Nanobody swaps against an Hpt domain-containing protein from Geobacteraceae

Target sequence: MKNAEKSDRIVVQVDAEIQEAIPFFLELRKKNIAEIMTALNDKDYDQVKRLGHNIKGSGGSYGFDEVSRIGLDLETAALEQNDNAMRNLTGELEDYLARVEIVYV

Starting nanobody (VHH): QVQLQESGGGLVQPGGSLRLSCAASGFTFSLYSMRWYRQAPGEEREFVAFISIMGGYTNYADSVKGRFTISRDNGKNTLYLQMNSLKPEDTAVYFCVAIDLNFNESWGQGTQVTVSS

Computed backbone of the complex, before any changes:
């Protein structure tokens, strides 16, 4: 019935009509993590803001509202130059993407 | 090549504490997020805790929240799990898991934790 991997999954229901776009969407978000880390190491908060803005706009069309929420919060943290908040939010995105399980409906 | 070695397990009384360590080598530790999993005899593996690449974000299974603390020291290439208020149901083999940016997992060999009167 339950295994450790299933008990820690975040279920996202996605319209089957857009199934072919989902792997590409997820790959872009994984690349965003590396891009944010590079920008943070460079203290390039303008770049973190731009990445946060793009992440914010990306999630709603695919049913990933939590990704959009994280993107908004990243953009806000970048405007405030809140380095710790940006690092925490990037980690939250890492955890989310590692745990998401997609159910096509 | 990712190498992970857990240590710090042992026998402890209920209510006691242990700190597990996971020594990492063969990779750039600071580029990996880390997890602890556990497996009791006859049970499936269970998520315990997560820490992000940069160490600012953590997440815990409900069964251990408030009792266990995950941490990392990137200068020592070491992951930790501080376990307080231990209960018999915490008895398990505890595994360190490293997760790269492509979400590939690498597993340690495990360390036994036994909580018994």
């Amino acid at each position: 019935m339950k295994n450790a991997e299933k008990s820690d999954r975040i279920v996202v229901q996605v319209d089957a009509e857009i199934q072919e776009a989902i792997p590409f969407f997820l790959e872009l978000r994984k690349k965003n993590i590396a891009e944010i880390m590079t920008a943070l190491n460079d203290k390039d908060y303008d770049q973190v803001k731009r990445l946060g803005h793009n992440i914010k706009g990306s999630g709603g069309s695919y049913g990933f509202d939590e990704v959009s929420r994280i993107g908004l919060d990243l953009e806000t943290a970048a405007l405030e130059q809140n380095d710790n908040a940006m690092r925490n939010l990037t980690g939250e995105l890492e955890d989310y993407l590692a745990r998401v399980e997609i159910v096509y409906v | 090549q990712v190498q992970l070695q857990e240590s710090g397990g042992g026998l402890v009384q209920p209510g006691g504490s242990l700190r597990l360590s996971c020594a990492a080598s063969g990779f750039t530790f600071s580029l990996y997020s880390m997890r602890w999993y556990r497996q009791a005899p006859g049970e499936e593996r269970e998520f315990v805790a997560f820490i992000s690449i940069m160490g600012g974000y953590t997440n815990y299974a409900d069964s251990v929240k408030g009792r266990f603390t995950i941490s990392r020291d990137n200068g020592k290439n070491t992951l930790y799990l501080q376990m307080n208020s231990l209960k018999p149901e915490d008895t398990a083999v505890y595994f360190c898991v490293a997760i790269d940016l492509n979400f590939n997992e690498s597993w340690g060999q495990g360390t036994q934790v036994t909580v018994s009167s």

Numbering runs sequentially along each chain, without an antibody scheme. All structures and binding changes here are computational predictions, with nothing measured.

The starting nanobody lays CDR2 against the target's helices. Its Phe50 rests on target Asp95, Ser52 on Gly91, Ile53 on Met37 and Glu94, and Met54 on Met37, Leu40, Arg87 and Thr90. Its Tyr57 covers target Asn88, Gly91, Glu92 and Asp95, and both Tyr57 and Asn59 hydrogen-bond to that aspartate. From CDR1, Arg35 forms salt bridges with target Asp8 and Asp95, while Phe103 in CDR3 lies against target Lys30, Leu97 and Ala98. Framework residues Tyr37 and Phe47 meet the target's N-terminal loop. Every swap is in the nanobody, and each step is compared with the running best, initially this design.

Step 1. Ser52 to Tyr, Leu101 to Gly and Phe103 to Leu together reduce predicted binding sharply. The model finds no reliable pose, so there are no new contacts to read. Tyrosine may be too large where CDR2's Ser52 meets target Gly91, and the CDR3 swaps remove hydrophobic surface, but their effects cannot be separated.

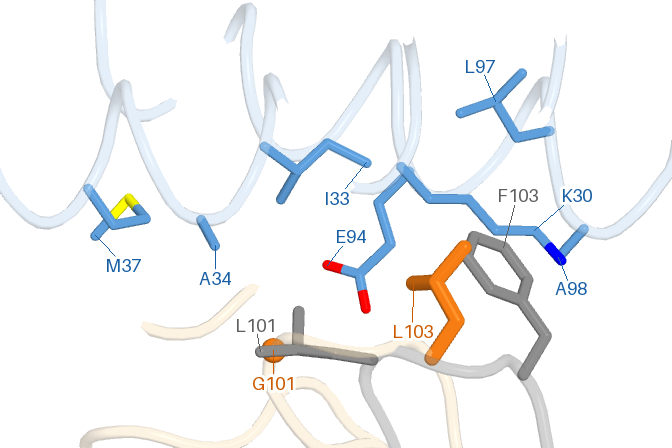
Phe103 to Leu and Leu101 to Gly near target Lys30, Met37, Leu97 and Ala98, with old side chains gray, new ones orange and target residues blue. Each close-up shows one of several predicted models, with close polar atoms joined by dashes; the text goes by what most predictions agree on, which may be fewer bonds.

Step 2. With Arg35 to His, Gly56 to Val and Leu101 to Phe, predicted binding falls a long way, and the placement becomes uncertain. Histidine is shorter than arginine and mostly neutral, a poor substitute in salt bridges to target Asp8 and Asp95. The other two positions only graze the target beforehand, though added bulk there could also matter.

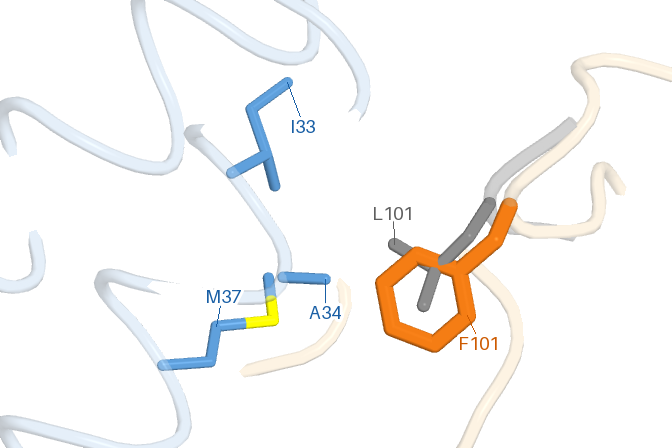
Leu101 to Phe beside target Ile33, Ala34 and Met37.

Step 3. Tyr57 to Ile, alone, greatly reduces predicted binding and leaves no trustworthy pose. The tyrosine lies across the target helix from Asn88 to Asp95. A short, branched isoleucine probably cannot cover that stretch, and its side chain cannot hydrogen-bond to Asp95.

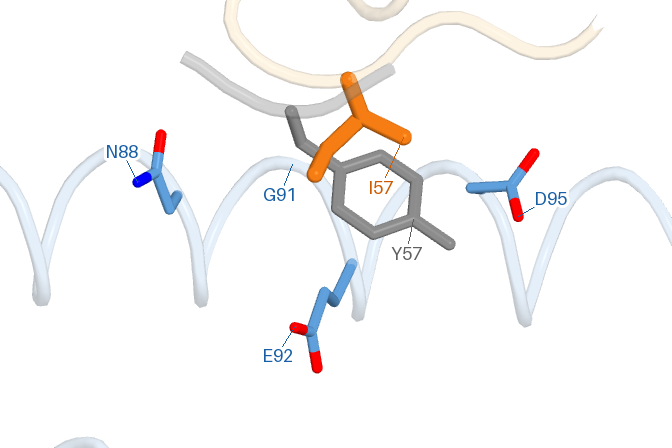
Tyr57 to Ile with target Asn88, Gly91, Glu92 and Asp95.

Step 4. Tyr57 to Phe, Asn59 to Leu and Leu101 to Val leave predicted binding much reduced, with no dependable complex. The ring survives at 57, but both CDR2 swaps remove groups that hydrogen-bond to target Asp95. Leaving a carboxylate against nonpolar neighbours is a plausible cost, although this step does not isolate it.

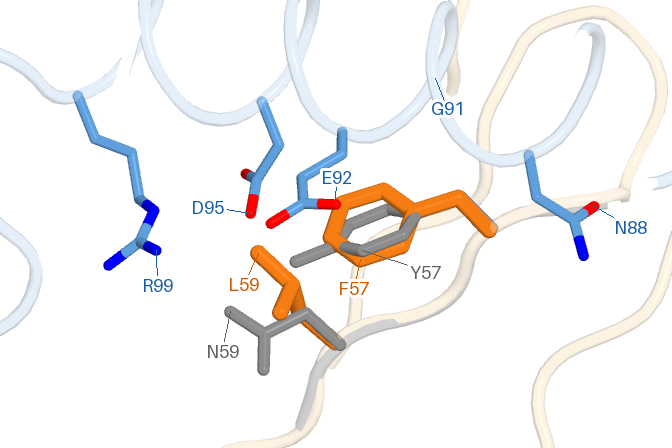
Tyr57 to Phe and Asn59 to Leu, laid onto the earlier pose near target Glu92, Asp95 and Arg99.

Step 5. Arg35 to Gln, Ile53 to Leu and Asn102 to Trp bring a large drop in predicted binding. The model cannot settle on a pose. Glutamine lacks the charge that pairs with the target's aspartates, leucine reshapes the contact with target Met37, and tryptophan adds bulk to CDR3 near target Lys30. Any of these could contribute.

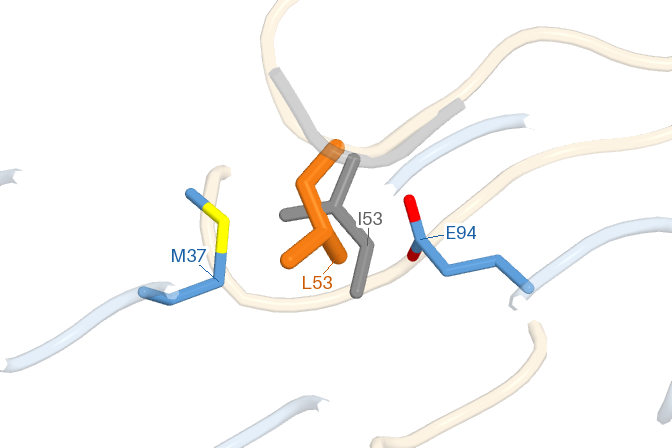
Ile53 to Leu next to target Met37 and Glu94.

Step 6. Ile53 to Leu by itself reduces predicted binding. Leucine keeps the packing on target Met37 and Glu94 and the backbone hydrogen bond to Glu94. Nearby, the nanobody's Phe50 gains contact with Glu94 while its Met54 loses Met37. The different branching may unsettle the neighbouring residue, but these small shifts do not clearly explain the loss.

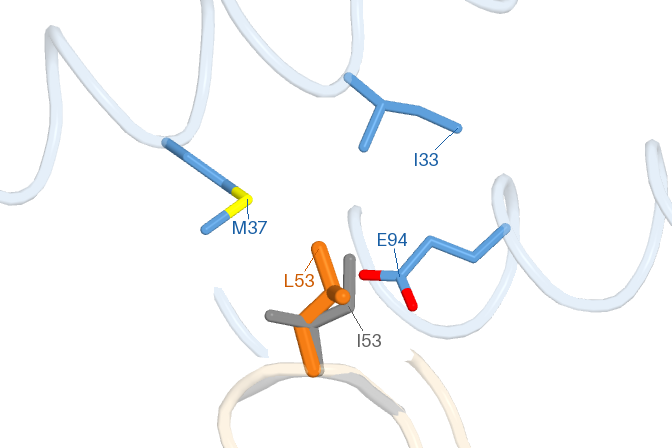
Ile53 to Leu among target Ile33, Met37 and Glu94.

Step 7. Combining Met54 to Trp, Gly56 to Ser and Tyr57 to Asn cuts predicted binding heavily, and no credible pose emerges. In CDR2, a rigid indole replaces the flexible methionine against target Met37, Leu40 and Arg87, while position 57 loses its ring. Given step 3, the latter is a reasonable suspect.

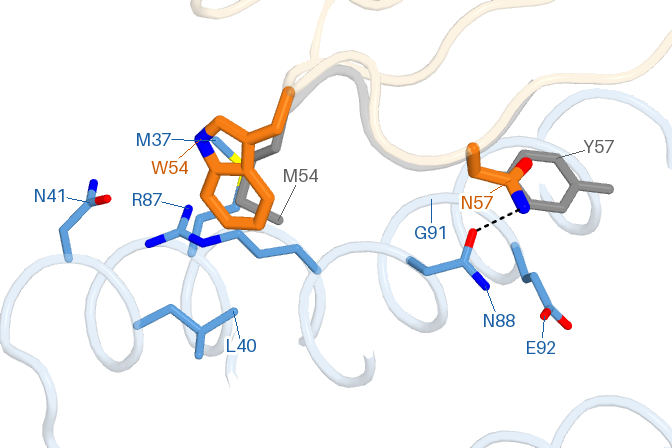
Met54 to Trp and Tyr57 to Asn with target Met37, Leu40, Arg87, Asn88 and Gly91.

Step 8. For Ser33 to Asn, Ile53 to Asn and Tyr57 to Gln, predicted binding is far lower and the pose is unresolved. Ser33, in CDR1, only brushes target Glu94 beforehand. The other swaps put polar amides where CDR2 has broad packing surfaces, which may loosen its seat on the helices, though no single swap can be blamed.

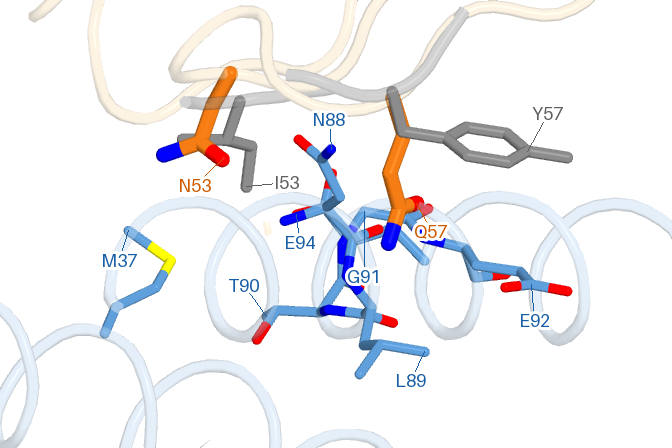
Tyr57 to Gln and Ile53 to Asn, laid onto the earlier pose by target Met37, Asn88, Gly91 and Glu94.

Step 9. Phe50 to Leu reduces predicted binding. The phenylalanine sits against target Asp95, which leucine hardly reaches. The nanobody's Arg35 also loses its salt bridge to Asp95, while its Gly56 gains a backbone hydrogen bond to target Asn88. The ring seems to fill space beside the helix that the smaller side chain leaves open.

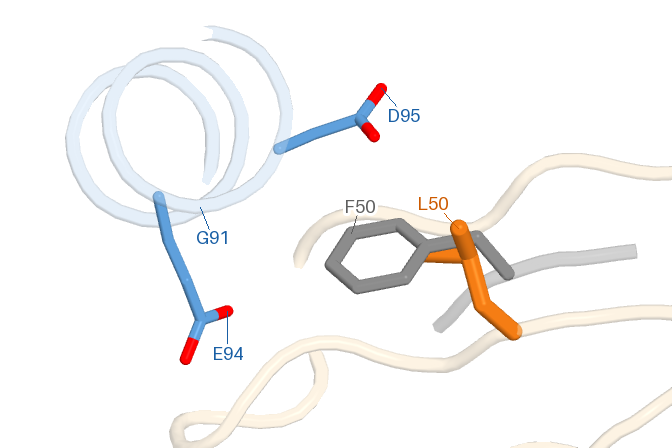
Phe50 to Leu facing target Gly91, Glu94 and Asp95.

Step 10. Met54 to Tyr also lowers predicted binding. Tyrosine keeps target Met37 and Arg87 and adds a hydrogen bond to Asn41, but gives up Leu40 and Thr90. The nanobody's Tyr57 slips off target Asn88, although Phe50 picks up Glu94. A stiff ring probably fits this spot less well than an aliphatic chain, despite the new bond.

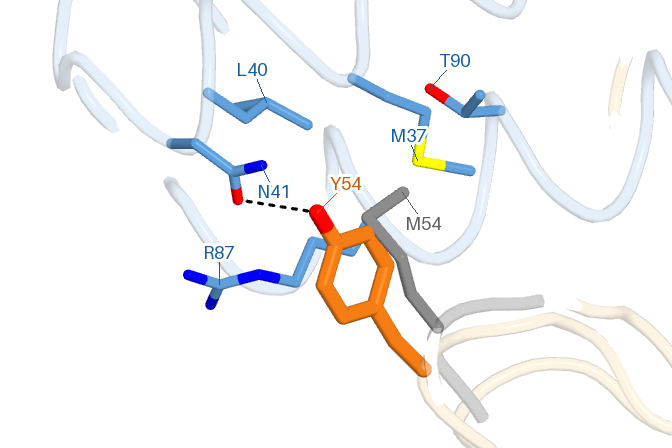
Met54 to Tyr with target Met37, Leu40, Asn41, Arg87 and Thr90.

Step 11. After Ser52 to Thr, Tyr57 to Ser and Asn59 to Asp, predicted binding is severely reduced, with no convincing placement. Serine removes most of the packing surface at 57, aspartate brings a negative charge toward target Asp95, and threonine may crowd target Gly91. All are plausible costs within CDR2.

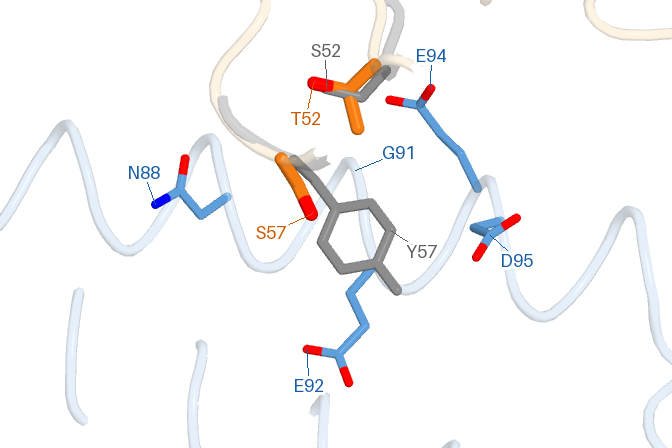
Tyr57 to Ser and Ser52 to Thr, laid onto the earlier pose along target Asn88, Gly91, Glu94 and Asp95.

Step 12. Tyr57 to Asn, now alone, reduces predicted binding drastically, and again no pose holds up. This swap would be enough to account for step 7. Asparagine can donate hydrogen bonds, but it likely lacks the reach and flat surface to cover target Gly91 while engaging Asp95.

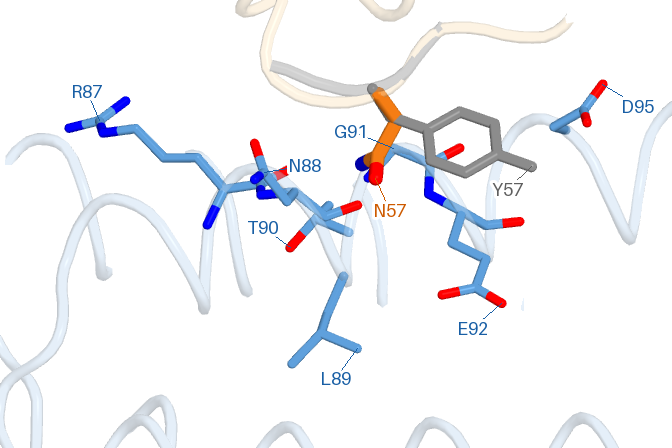
Tyr57 to Asn, laid onto the earlier pose over target Asn88, Gly91, Glu92 and Asp95.

Step 13. Arg35 to Lys improves predicted binding and becomes the running best. In this model the CDR1 lysine forms neither of arginine's salt bridges and only skims target Ala98 and Arg99, while the nanobody's Phe50 gains contact with target Glu94. The contacts do not really explain the gain. Perhaps a slimmer cation fits more easily while still complementing the acidic surroundings.

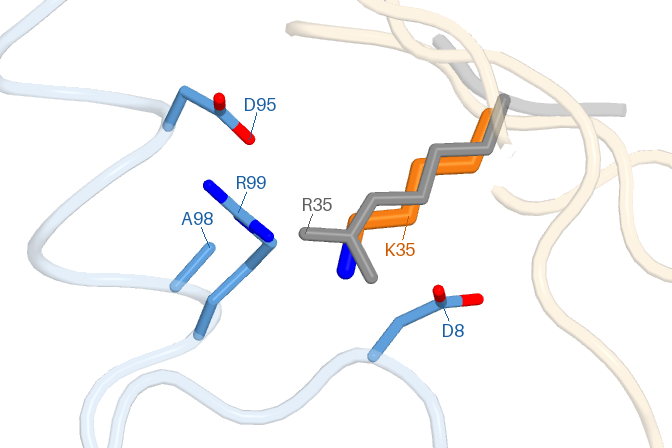
Arg35 to Lys near target Asp8, Asp95, Ala98 and Arg99.

Step 14. Met54 to Leu, Gly56 to Phe and Ile99 to Leu improve predicted binding, and all three carry forward with Lys35. Where glycine barely meets target Asn88, Phe56 lies against Asn84, Arg87 and Asn88, with a backbone hydrogen bond to the last. Leu54 keeps target Arg87 and touches Met37 instead of Leu40 and Thr90, and Leu99 in CDR3 lightly touches target Ala98. The ring's added coverage is an appealing explanation, but the gain belongs to the set.

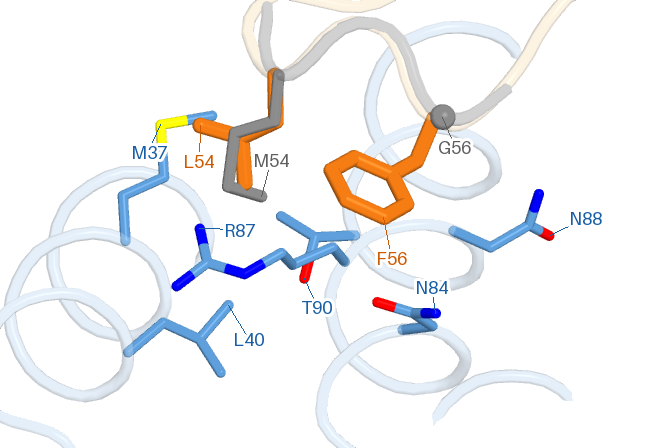
Met54 to Leu and Gly56 to Phe with target Met37, Leu40, Asn84, Arg87 and Asn88.

Step 15. Phe50 to Leu, Leu54 to Val and Tyr57 to Phe send predicted binding far below the running best, leaving the pose in doubt. The first is already unfavorable alone in step 9. Valine also shortens the reach toward target Met37 and Arg87, and Phe57 lacks the hydroxyl for target Asp95, so the losses may compound.

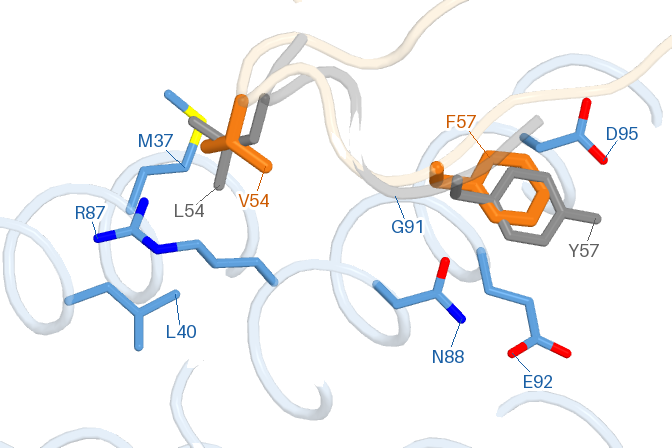
Tyr57 to Phe and Leu54 to Val near target Met37, Arg87, Gly91 and Asp95.

Step 16. Ile53 to Asn leaves predicted binding essentially unchanged and is not kept. Asparagine hardly contacts target Met37 and loses the packing and backbone bond to Glu94, and Ser52 comes off target Gly91. In exchange, the nanobody's Ser33 hydrogen-bonds to Glu94, and its Phe47 gains a backbone bond to target Asp8 and packing on Arg99. These shifts appear to cancel, so position 53 need not be hydrophobic in this background.

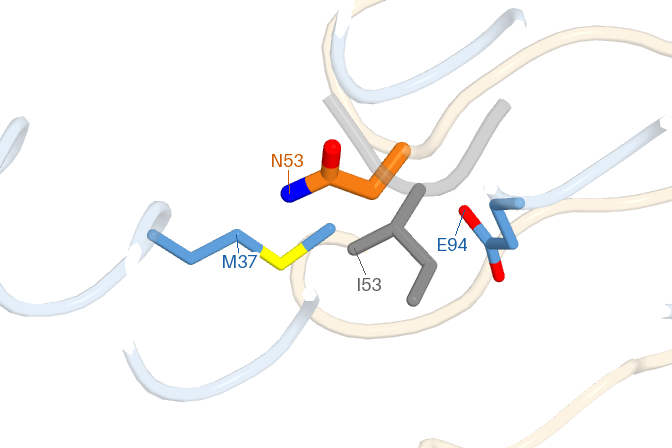
Ile53 to Asn beside target Met37 and Glu94.

Step 17. With Glu105 to Leu, predicted binding improves, and the swap joins the running best. The CDR3 glutamate has no lasting target contact, whereas leucine rests on target Asn3. Framework Tyr37 and Trp107 now meet target Glu5, and Phe47 gains a backbone hydrogen bond to target Ser7. Replacing a negative charge with a nonpolar surface may let this loop, which carries Glu5 and Asp8, settle closer.

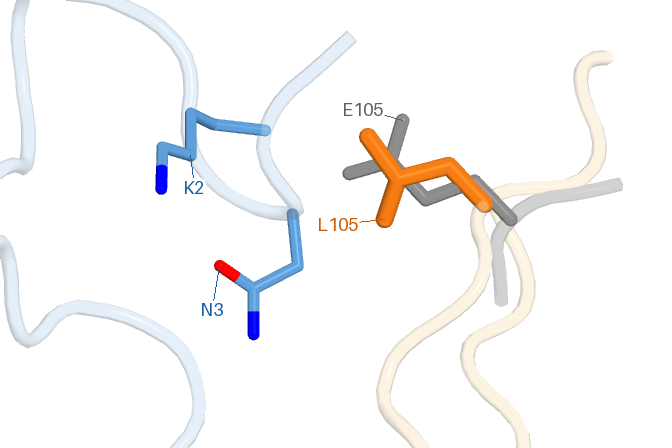
Glu105 to Leu by target Lys2 and Asn3.

Step 18. Tyr57 to Arg reduces predicted binding steeply, with no reliable pose. A cation might seem suited to target Glu92 and Asp95, but charge apparently cannot stand in for a flat ring over Gly91 that also presents a hydroxyl.

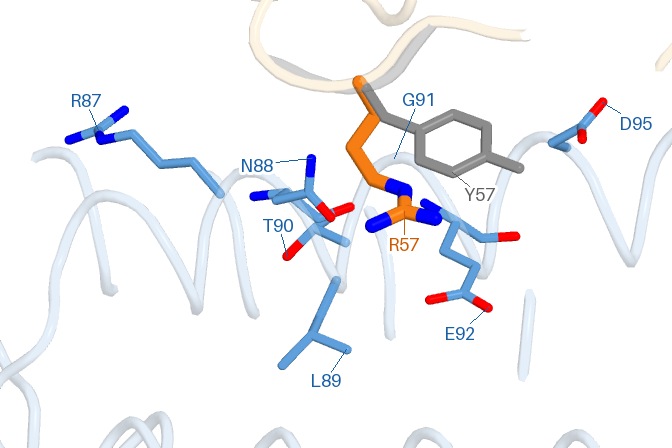
Tyr57 to Arg, laid onto the earlier pose over target Asn88, Gly91, Glu92 and Asp95.

The overall best is the step 17 design, with predicted binding greatly improved over the start and a confidently modelled interface. It carries Arg35 to Lys, Met54 to Leu, Gly56 to Phe, Ile99 to Leu and Glu105 to Leu. In this final model, Lys35 does form a salt bridge with target Asp8, and framework Arg45 forms one with target Glu5.

Final sequence: QVQLQESGGGLVQPGGSLRLSCAASGFTFSLYSMKWYRQAPGEEREFVAFISILGFYTNYADSVKGRFTISRDNGKNTLYLQMNSLKPEDTAVYFCVALDLNFNLSWGQGTQVTVSS

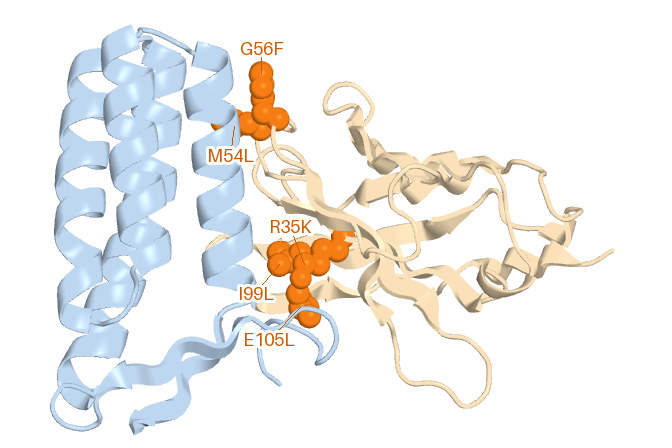
The whole final complex, with the target pale blue, the nanobody pale orange and side chains that differ from the start as orange spheres.

So what does this target want? The predictions favor a CDR2 that closely covers the helix from target Asn84 to Asp95. Nanobody Tyr57 is the clearest requirement: Ile, Asn and Arg each undo the modelled complex alone, while Phe appears only in combinations. Phe is preferred to Leu at 50. Small Ser52 and hydrogen-bonding Asn59 persist, though neither is tested separately. Aliphatic Leu54 and aromatic Phe56 are favored as a set with Leu99, and position 53 accepts Ile or Asn.

Outside CDR2, the predictions favor Lys at 35 and nonpolar Leu at 105, near the target's N-terminal loop, with Phe103 retained against target Leu97 and Ala98. They argue against replacing Tyr57, shrinking Phe50, or using Leu at 53 or Tyr at 54. More tentatively, avoid removing hydrogen-bond donors around target Asp95 or placing negative charge near it or the loop.